Mutating a minibinder against a Strongyloidea LTD domain protein

The target is an LTD domain-containing protein from Strongyloidea, possibly just one domain of it. The site combines a helical surface near the N terminus with an exposed strand edge.

Target sequence: MERGSLSELALLELEIYRKMIECEEKRWGKREVNRTQELVKIQESYAQIKKHKTYTGDIRIKDCDEHGNFVVIENAGRDDRRLSGFRISRIIDREERSFTFPALFTLGPRETVQVSAIGSSPDRDNYTHHLVYENDTTWGTSAAFVTRLFNPQGEEVAFFEVRPAS

Starting binder, 67 residues: MKNYELELRFRTENEDGDEVDVTISLSITEDDGDGYTGKLEATVSSNDPEVVAFLSELLDEIRRRYQ

Computed backbone of the complex, before any changes:
């Protein structure tokens, strides 16, 4: 019976947390840990930010600025990809923030586009293209949030989740 | 082809009170063609090279598991 990729990542996450406890015990001396409850304490004590990302095909959400200033989309593939009609969506507190790519917009291989809220300066050293999310001065911030990318047919092609430790 | 990624970021302190940052990234690529199983990539980075060395043992084992 084959285990799904999300389940595999969840198991590997737990192995990583256990190794982090071992690292602290060996490097910083005596730290008492209740081993029957260690996995619960790991998640509360050691991970400060947890990001889950998925994408299908070549187009991914590369980054979501922690301060809500921008979202970065990347063509991770080898061919030009037209993004006309693709839509970035972020929902915070049941309110949707959305940006639709303009007609004829295209990303070449490995190119990126920074979609910045009003008032943010473009970072031309790190990103290939720059567009403006013109609806607000922020994409919004929250303790936990999800950003999705949809193709013009309304199918989700990328997912980016951020969860803080506390 | 579908890609699944997990990134974990930790911030802690060493005995001297210096900040130690650790980032661990895992990704699995599922090939939707015939007969291909998923490919795994795993990386660690930190401003403390001893932490990198310690965690690399686990990451090496994980990578071998998915060859």
């Amino acid at each position: 019976m084959e285990r799904g990729s999300l389940s595999e990542l969840a198991l590997l996450e737990l192995e990583i947390y256990r190794k982090m406890i071992e690292c602290e015990e060996k490097r910083w001396g005596k730290r008492e840990v209740n081993r029957t409850q260690e996995l619960v304490k790991i998640q509360e004590s050691y991970a400060q930010i947890k990001k889950h990302k998925t994408y299908t095909g070549d187009i991914r959400i590369k980054d979501c600025d922690e301060h809500g200033n921008f979202v970065v989309i990347e063509n991770a593939g080898r061919d030009d990809r037209r993004l006309s009609g693709f839509r970035i969506s972020r929902i915070i507190d049941r309110e949707e923030r959305s940006f639709t790519f303009p007609a004829l917009f295209t990303l070449g291989p490995r190119e990126t586009v920074q979609v910045s809220a009003i008032g943010s300066s473009p970072d031309r050293d790190n990103y290939t293209h720059h567009l403006v999310y013109e609806n607000d001065t922020t994409w919004g911030t929250s303790a936990a949030f999800v950003t999705r990318l949809f193709n013009p047919q309304g199918e989700e092609v990328a997912f980016f989740e951020v969860r803080p430790a506390s | 082809m579908k890609n699944y990624e997990l990134e974990l970021r930790f911030r802690t302190e060493n005995e001297d009170g210096d900040e130690v940052d650790v980032t661990i990234s895992l990704s699995i690529t599922e090939d939707d063609g015939d007969g291909y199983t998923g490919k795994l990539e795993a990386t660690v980075s930190s401003n403390d090279p001893e932490v990198v060395a310690f965690l690399s043992e686990l990451l090496d084992e994980i990578r071998r598991r998915y060859q």

The binder's first strand pairs with target Q48 through Y55, while its second strand and helix lie against the helical surface. All structures and outcomes here are computed, and none has been confirmed by experiment. Mutated positions are always the binder's, and each mutant is compared with the working design, meaning the best so far.

The first mutant has E to L at position 15, which lies against target W28, and R to Y at position 65, which forms a salt bridge with target E15. The pair is predicted to destabilize the complex. L15 still touches target W28, but Y65 finds no steady partner, so the lost charge pair may contribute.

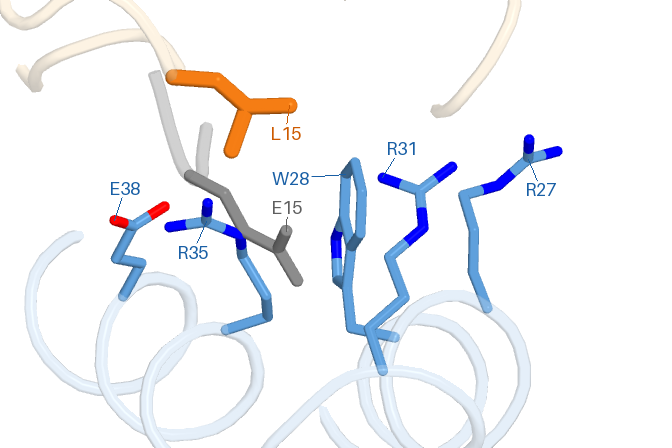
E to L at position 15 near target W28 and R31, with the old side chain gray, the new one orange and target residues blue. Throughout, dashed lines are the polar contacts of just the one model drawn; the text goes by what most predictions agree on, which may be fewer bonds.

Next come L to S at position 6, which packs against target L9, E13 and K50, and E to D at position 7, backbone-paired with target K51. This mutant is predicted to bind far less avidly. No reliable pose emerges, though serine plausibly leaves the leucine's space unfilled.

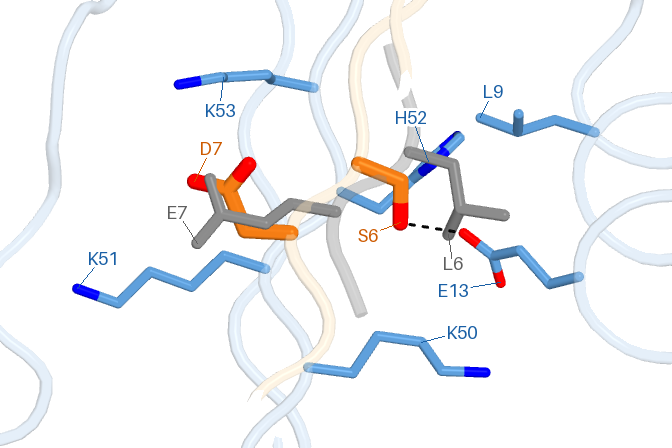
L to S at position 6 and E to D at position 7, with target L9, E13, K50 and K51.

Y to E at position 4 comes with L to F at position 8. The tyrosine rests on target S5, L6 and T54, the leucine on target E13, I16 and K50. The predicted effect is to reduce binding. The placement is uncertain, so lost ring packing and crowding are only guesses.

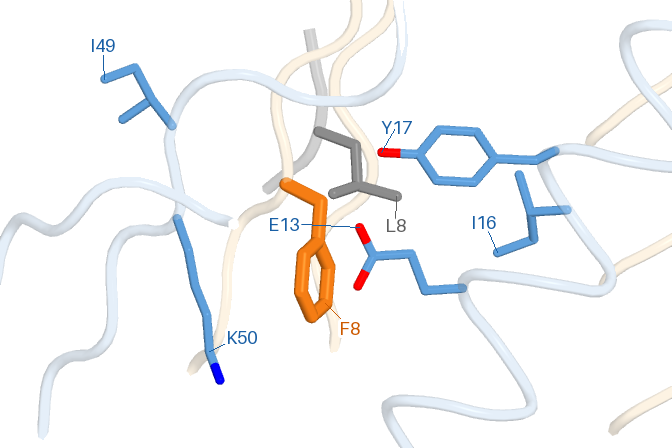
L to F at position 8, with target E13, I16 and K50.

Now take N to Q at position 3, paired with target Y55, and L to Q at position 6, over target L9, E13 and K50. The computed call is that binding is sharply down, and no dependable pose is found. Both polar replacements for binder L6 fare badly, suggesting a need for nonpolar packing, although neither is tested alone.

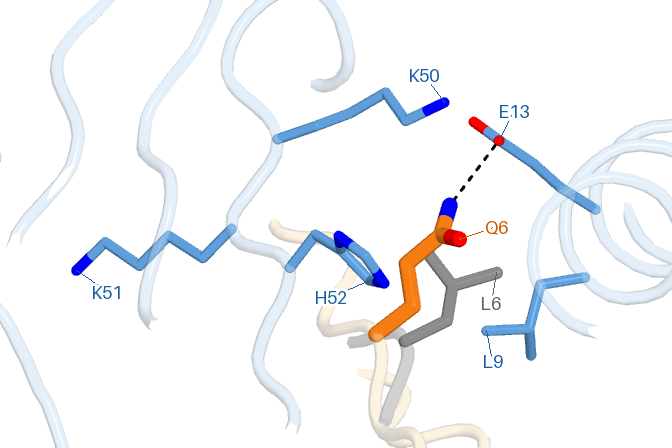
L to Q at position 6, with target L9, E13 and K50.

L to A at position 26 changes a contact with target L9, L12 and I16, and F to Y at position 54 changes one with target K19, E22, C23 and K26. The modelled complex is less stable. Its geometry is unclear, but alanine would cover less of that hydrophobic patch.

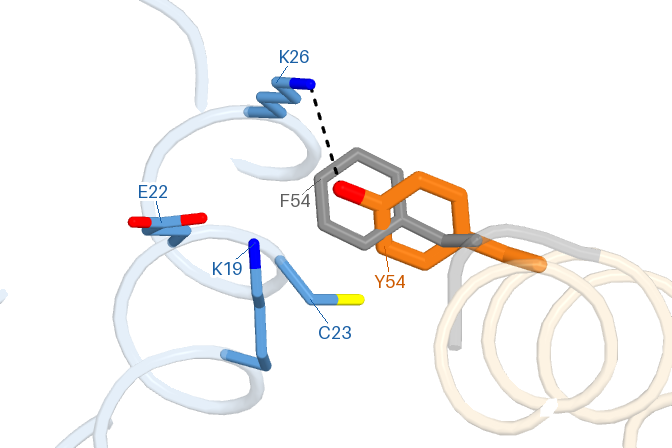
F to Y at position 54, with target K19, E22, C23 and K26.

The next mutant has E to R at position 5, which pairs with target K53 and bridges to target R60, and L to S at position 58, which lies on target E15, I16 and K19. It is expected to bind less avidly. The binder shifts to another pose, with R5 grazing target L9, Q43 and E44 and S58 touching target K19. Repulsion from target K53 and R60 could help explain the move.

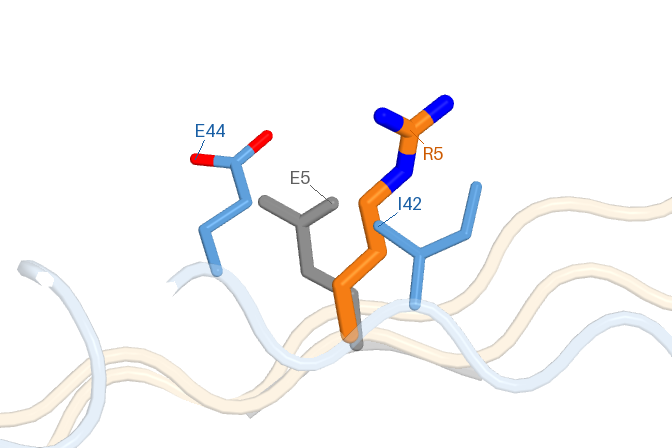
E to R at position 5 near target I42 and E44, with the old binder laid onto the new pose.

E to I at position 5 alters that same neighbor of target K53 and R60, alongside I to F at position 24, which touches target I16. Predicted binding is greatly reduced, with no trustworthy pose. The missing acid or the bulky ring could be responsible.

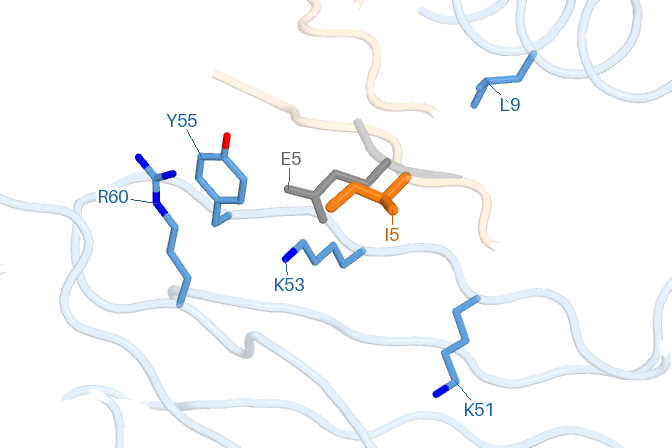
E to I at position 5, with target K53, Y55 and R60.

At the N terminus are M to N at position 1, whose backbone bonds to target G57, and K to S at position 2, which only brushes target Y55 and T56. Binding is predicted to be far down. The binder cannot be placed with confidence, and these modest contacts do not explain why.

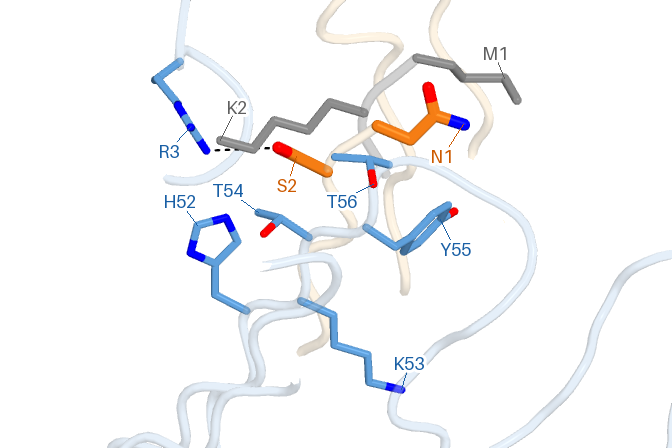
M to N at position 1 and K to S at position 2, with target T54, Y55 and T56.

R to I at position 9 comes with L to P at position 40. The arginine pairs with target Q48 and I49 and bridges to target E66, but sits near the positive target K51. The leucine hardly reaches target L12. Together the mutations are predicted to stabilize the complex greatly, and this becomes the working design. I9 keeps the backbone bonds and packs on target I49 and K51, while P40 settles on target L12. Relieved repulsion, a strand-favoring side chain and a stiffer loop may all help.

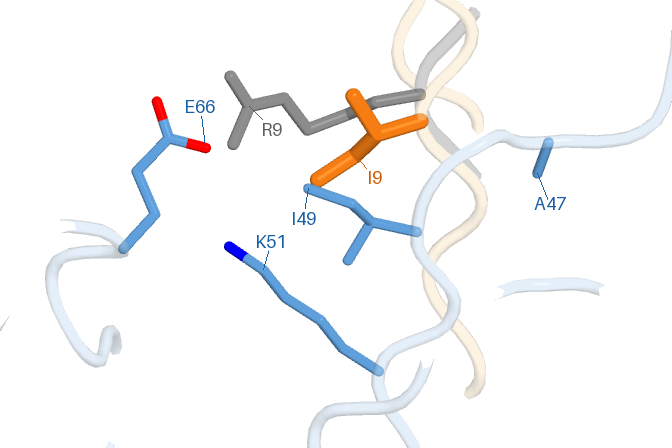
R to I at position 9, with target I49, K51 and E66.

In the helix, F to I at position 54 joins L to M at position 55. The phenylalanine spans target K19, E22, C23, K26 and R27, and the leucine touches target K19 and M20. This mutant is predicted to bind more avidly, and both mutations are carried forward. I54 keeps target C23 and K26, M55 adds target C23, and binder E15 gains a salt bridge to target R31. The pair may let the helices fit together more snugly.

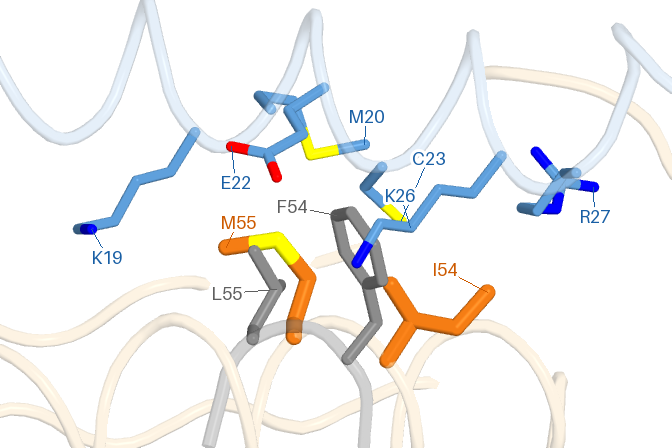
F to I at position 54 and L to M at position 55, with target K19, M20, C23 and K26.

Next are N to L at position 3, whose side chain hydrogen-bonds to the backbone of target Y55, and E to D at position 50, which touches target R27 and bridges to target R31. The expected effect is a large reduction in binding. L3 stays paired but cannot make the side-chain bond, and the shorter D50 bridges to target R27 instead. Binder E5 also loses target R60, so the strand's start may be loosening.

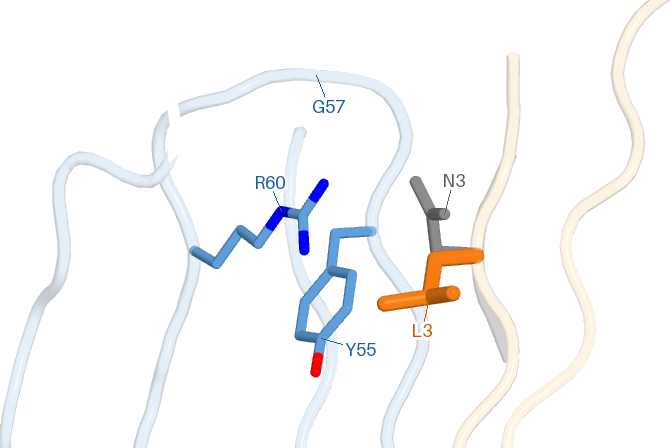
N to L at position 3, with target Y55, G57 and R60.

P to M at position 40, on target L12, is combined with D to Q at position 48, which bridges to target R27. The computed call is that binding is down. Neither new residue holds a steady contact, so lost packing and lost charge pairing are both candidates.

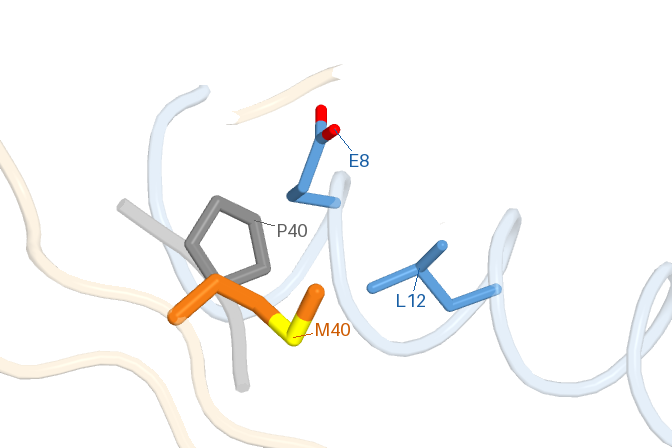
P to M at position 40, with target E8 and L12.

E to Y at position 30 replaces a hydrogen-bond partner of target S5, and L to S at position 58 replaces a residue now lying on target K19, E22 and C23. The modelled complex is strongly destabilized. Y30 has no lasting contact and S58 only skims target K19 and C23. As in the earlier mutant carrying it, serine looks too small here.

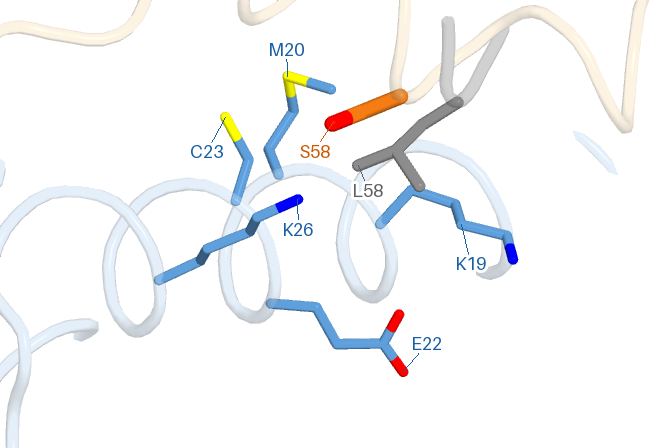
L to S at position 58, with target K19, E22 and C23.

E to D at position 7, which pairs with target K51 and now bridges to target K53, comes with L to Y at position 59, which grazes target I16 and K19. This mutant is expected to bind less avidly. D7 keeps both interactions and Y59 makes no steady contact. Bonds to target G57, E24 and R27 disappear elsewhere, so the cost may be indirect.

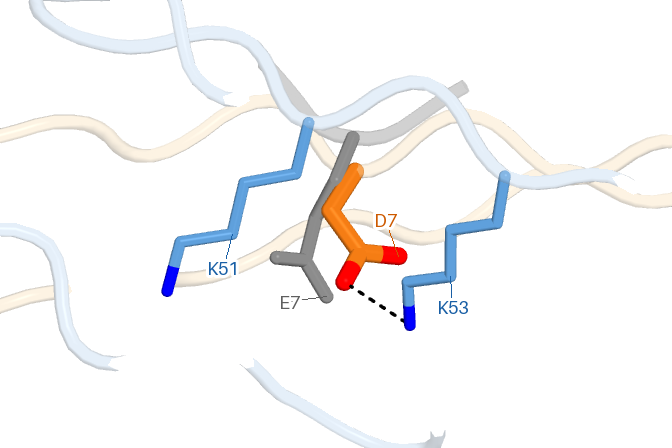
E to D at position 7, with target K51 and K53.

Then come K to Y at position 2, loosely near target T54 through T56, and I to A at position 54, on target C23 and K26. Predicted binding is much reduced. Y2 gains packing on target T56, but A54 scarcely reaches the target helix, probably leaving a gap that isoleucine filled.

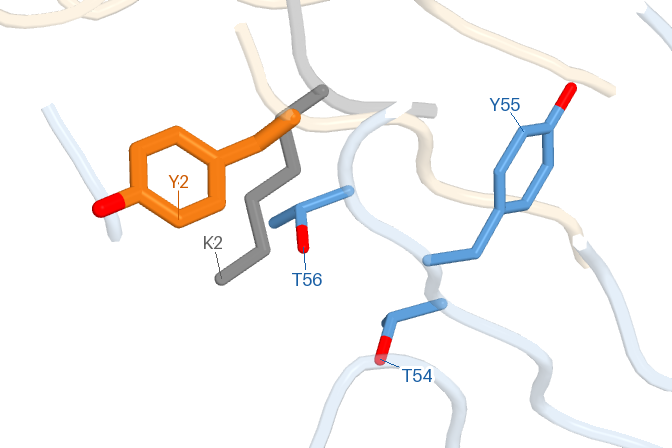
K to Y at position 2, with target T54, Y55 and T56.

E to I at position 5, now bridging to both target K53 and R60, is paired with L to F at position 58, on target K19, E22 and C23. Binding is predicted to be down. I5 keeps the backbone pairing and packs on target K53 and Y55, without the salt bridges. F58 shifts toward target E15 and I16, while neighbors lose target K26 and R27, suggesting a displaced helix.

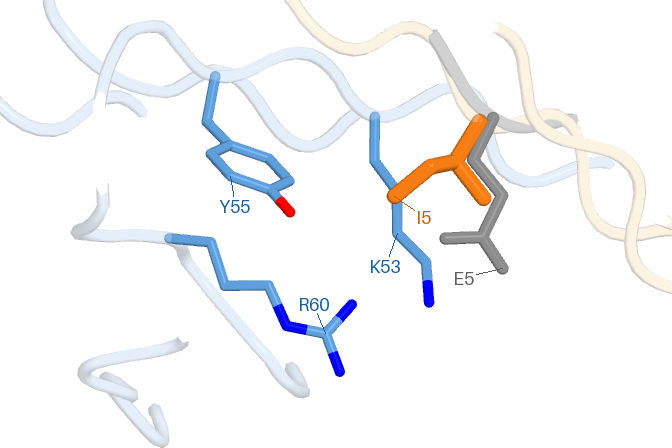
E to I at position 5, with target K53, Y55 and R60.

Y to T at position 36, which has no steady target contact, accompanies P to E at position 40, on target L12. The pair is predicted to destabilize the complex. T36 stays out of contact, and E40 gives up the packing and sits near target E8, where like charges probably repel.

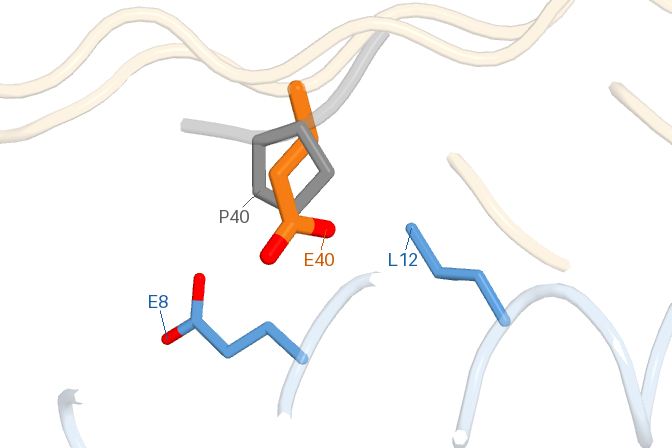
P to E at position 40, with target E8 and L12.

I to Y at position 9, over target I49 and K51, comes with Y to K at position 66, which hydrogen-bonds to target E8. This mutant is predicted to bind less avidly. Y9 stays paired but trades packing on target K51 for Q48, and K66 bridges to target E8. Salt bridges to target K53 and R31 vanish elsewhere, perhaps outweighing the new one.

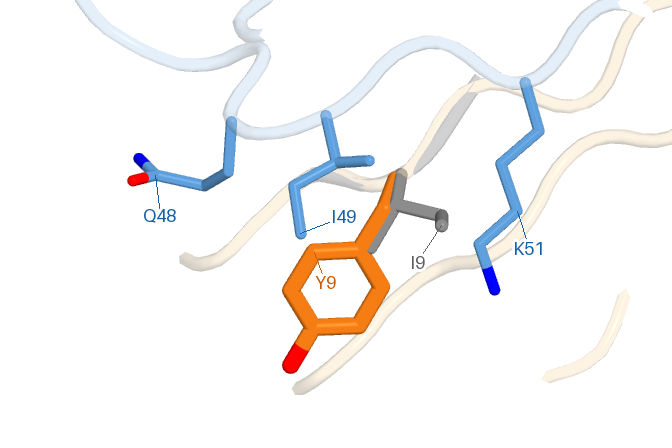
I to Y at position 9, with target Q48, I49 and K51.

The best design overall therefore carries R to I at position 9, L to P at position 40, F to I at position 54 and L to M at position 55. It is predicted to bind far better than the start, with a confidently modelled interface.

Final binder: MKNYELELIFRTENEDGDEVDVTISLSITEDDGDGYTGKPEATVSSNDPEVVAIMSELLDEIRRRYQ

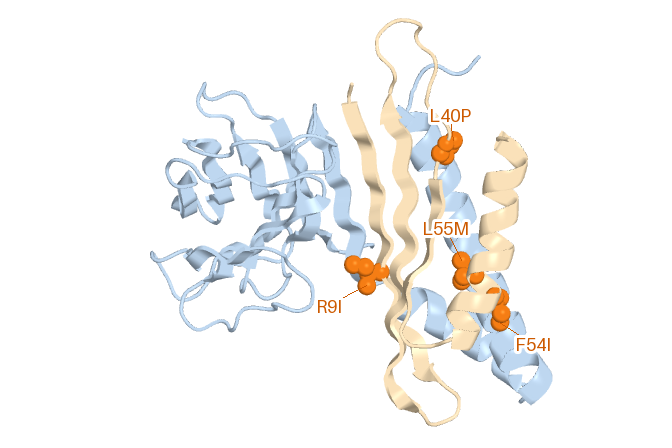
The final complex, with the target pale blue, the binder pale orange and side chains changed from the start as orange spheres.

Since mutations come in pairs, individual preferences remain inferences. The predictions favor a binder strand paired along target Q48 through Y55, with asparagine at position 3 bonding to target Y55, glutamate at 5 and 7 facing target K53 and, for 5, R60, and isoleucine at 9 beside target I49 and K51. Nonpolar binder residues L6, L8, F10, I24, L26 and P40 cover the patch around target L12, E13 and I16.

On the binder helix, the predictions favor medium-sized nonpolar side chains, I54, M55 and L58, around target K19, M20 and C23. At the rim, binder E15, D48 and E50 supply acids for target R27 and R31. The predictions disfavor polar residues at binder position 6, tiny ones at 26, 54 or 58, added aromatic bulk in the packed positions, and like charges near target E8, K51 or R60.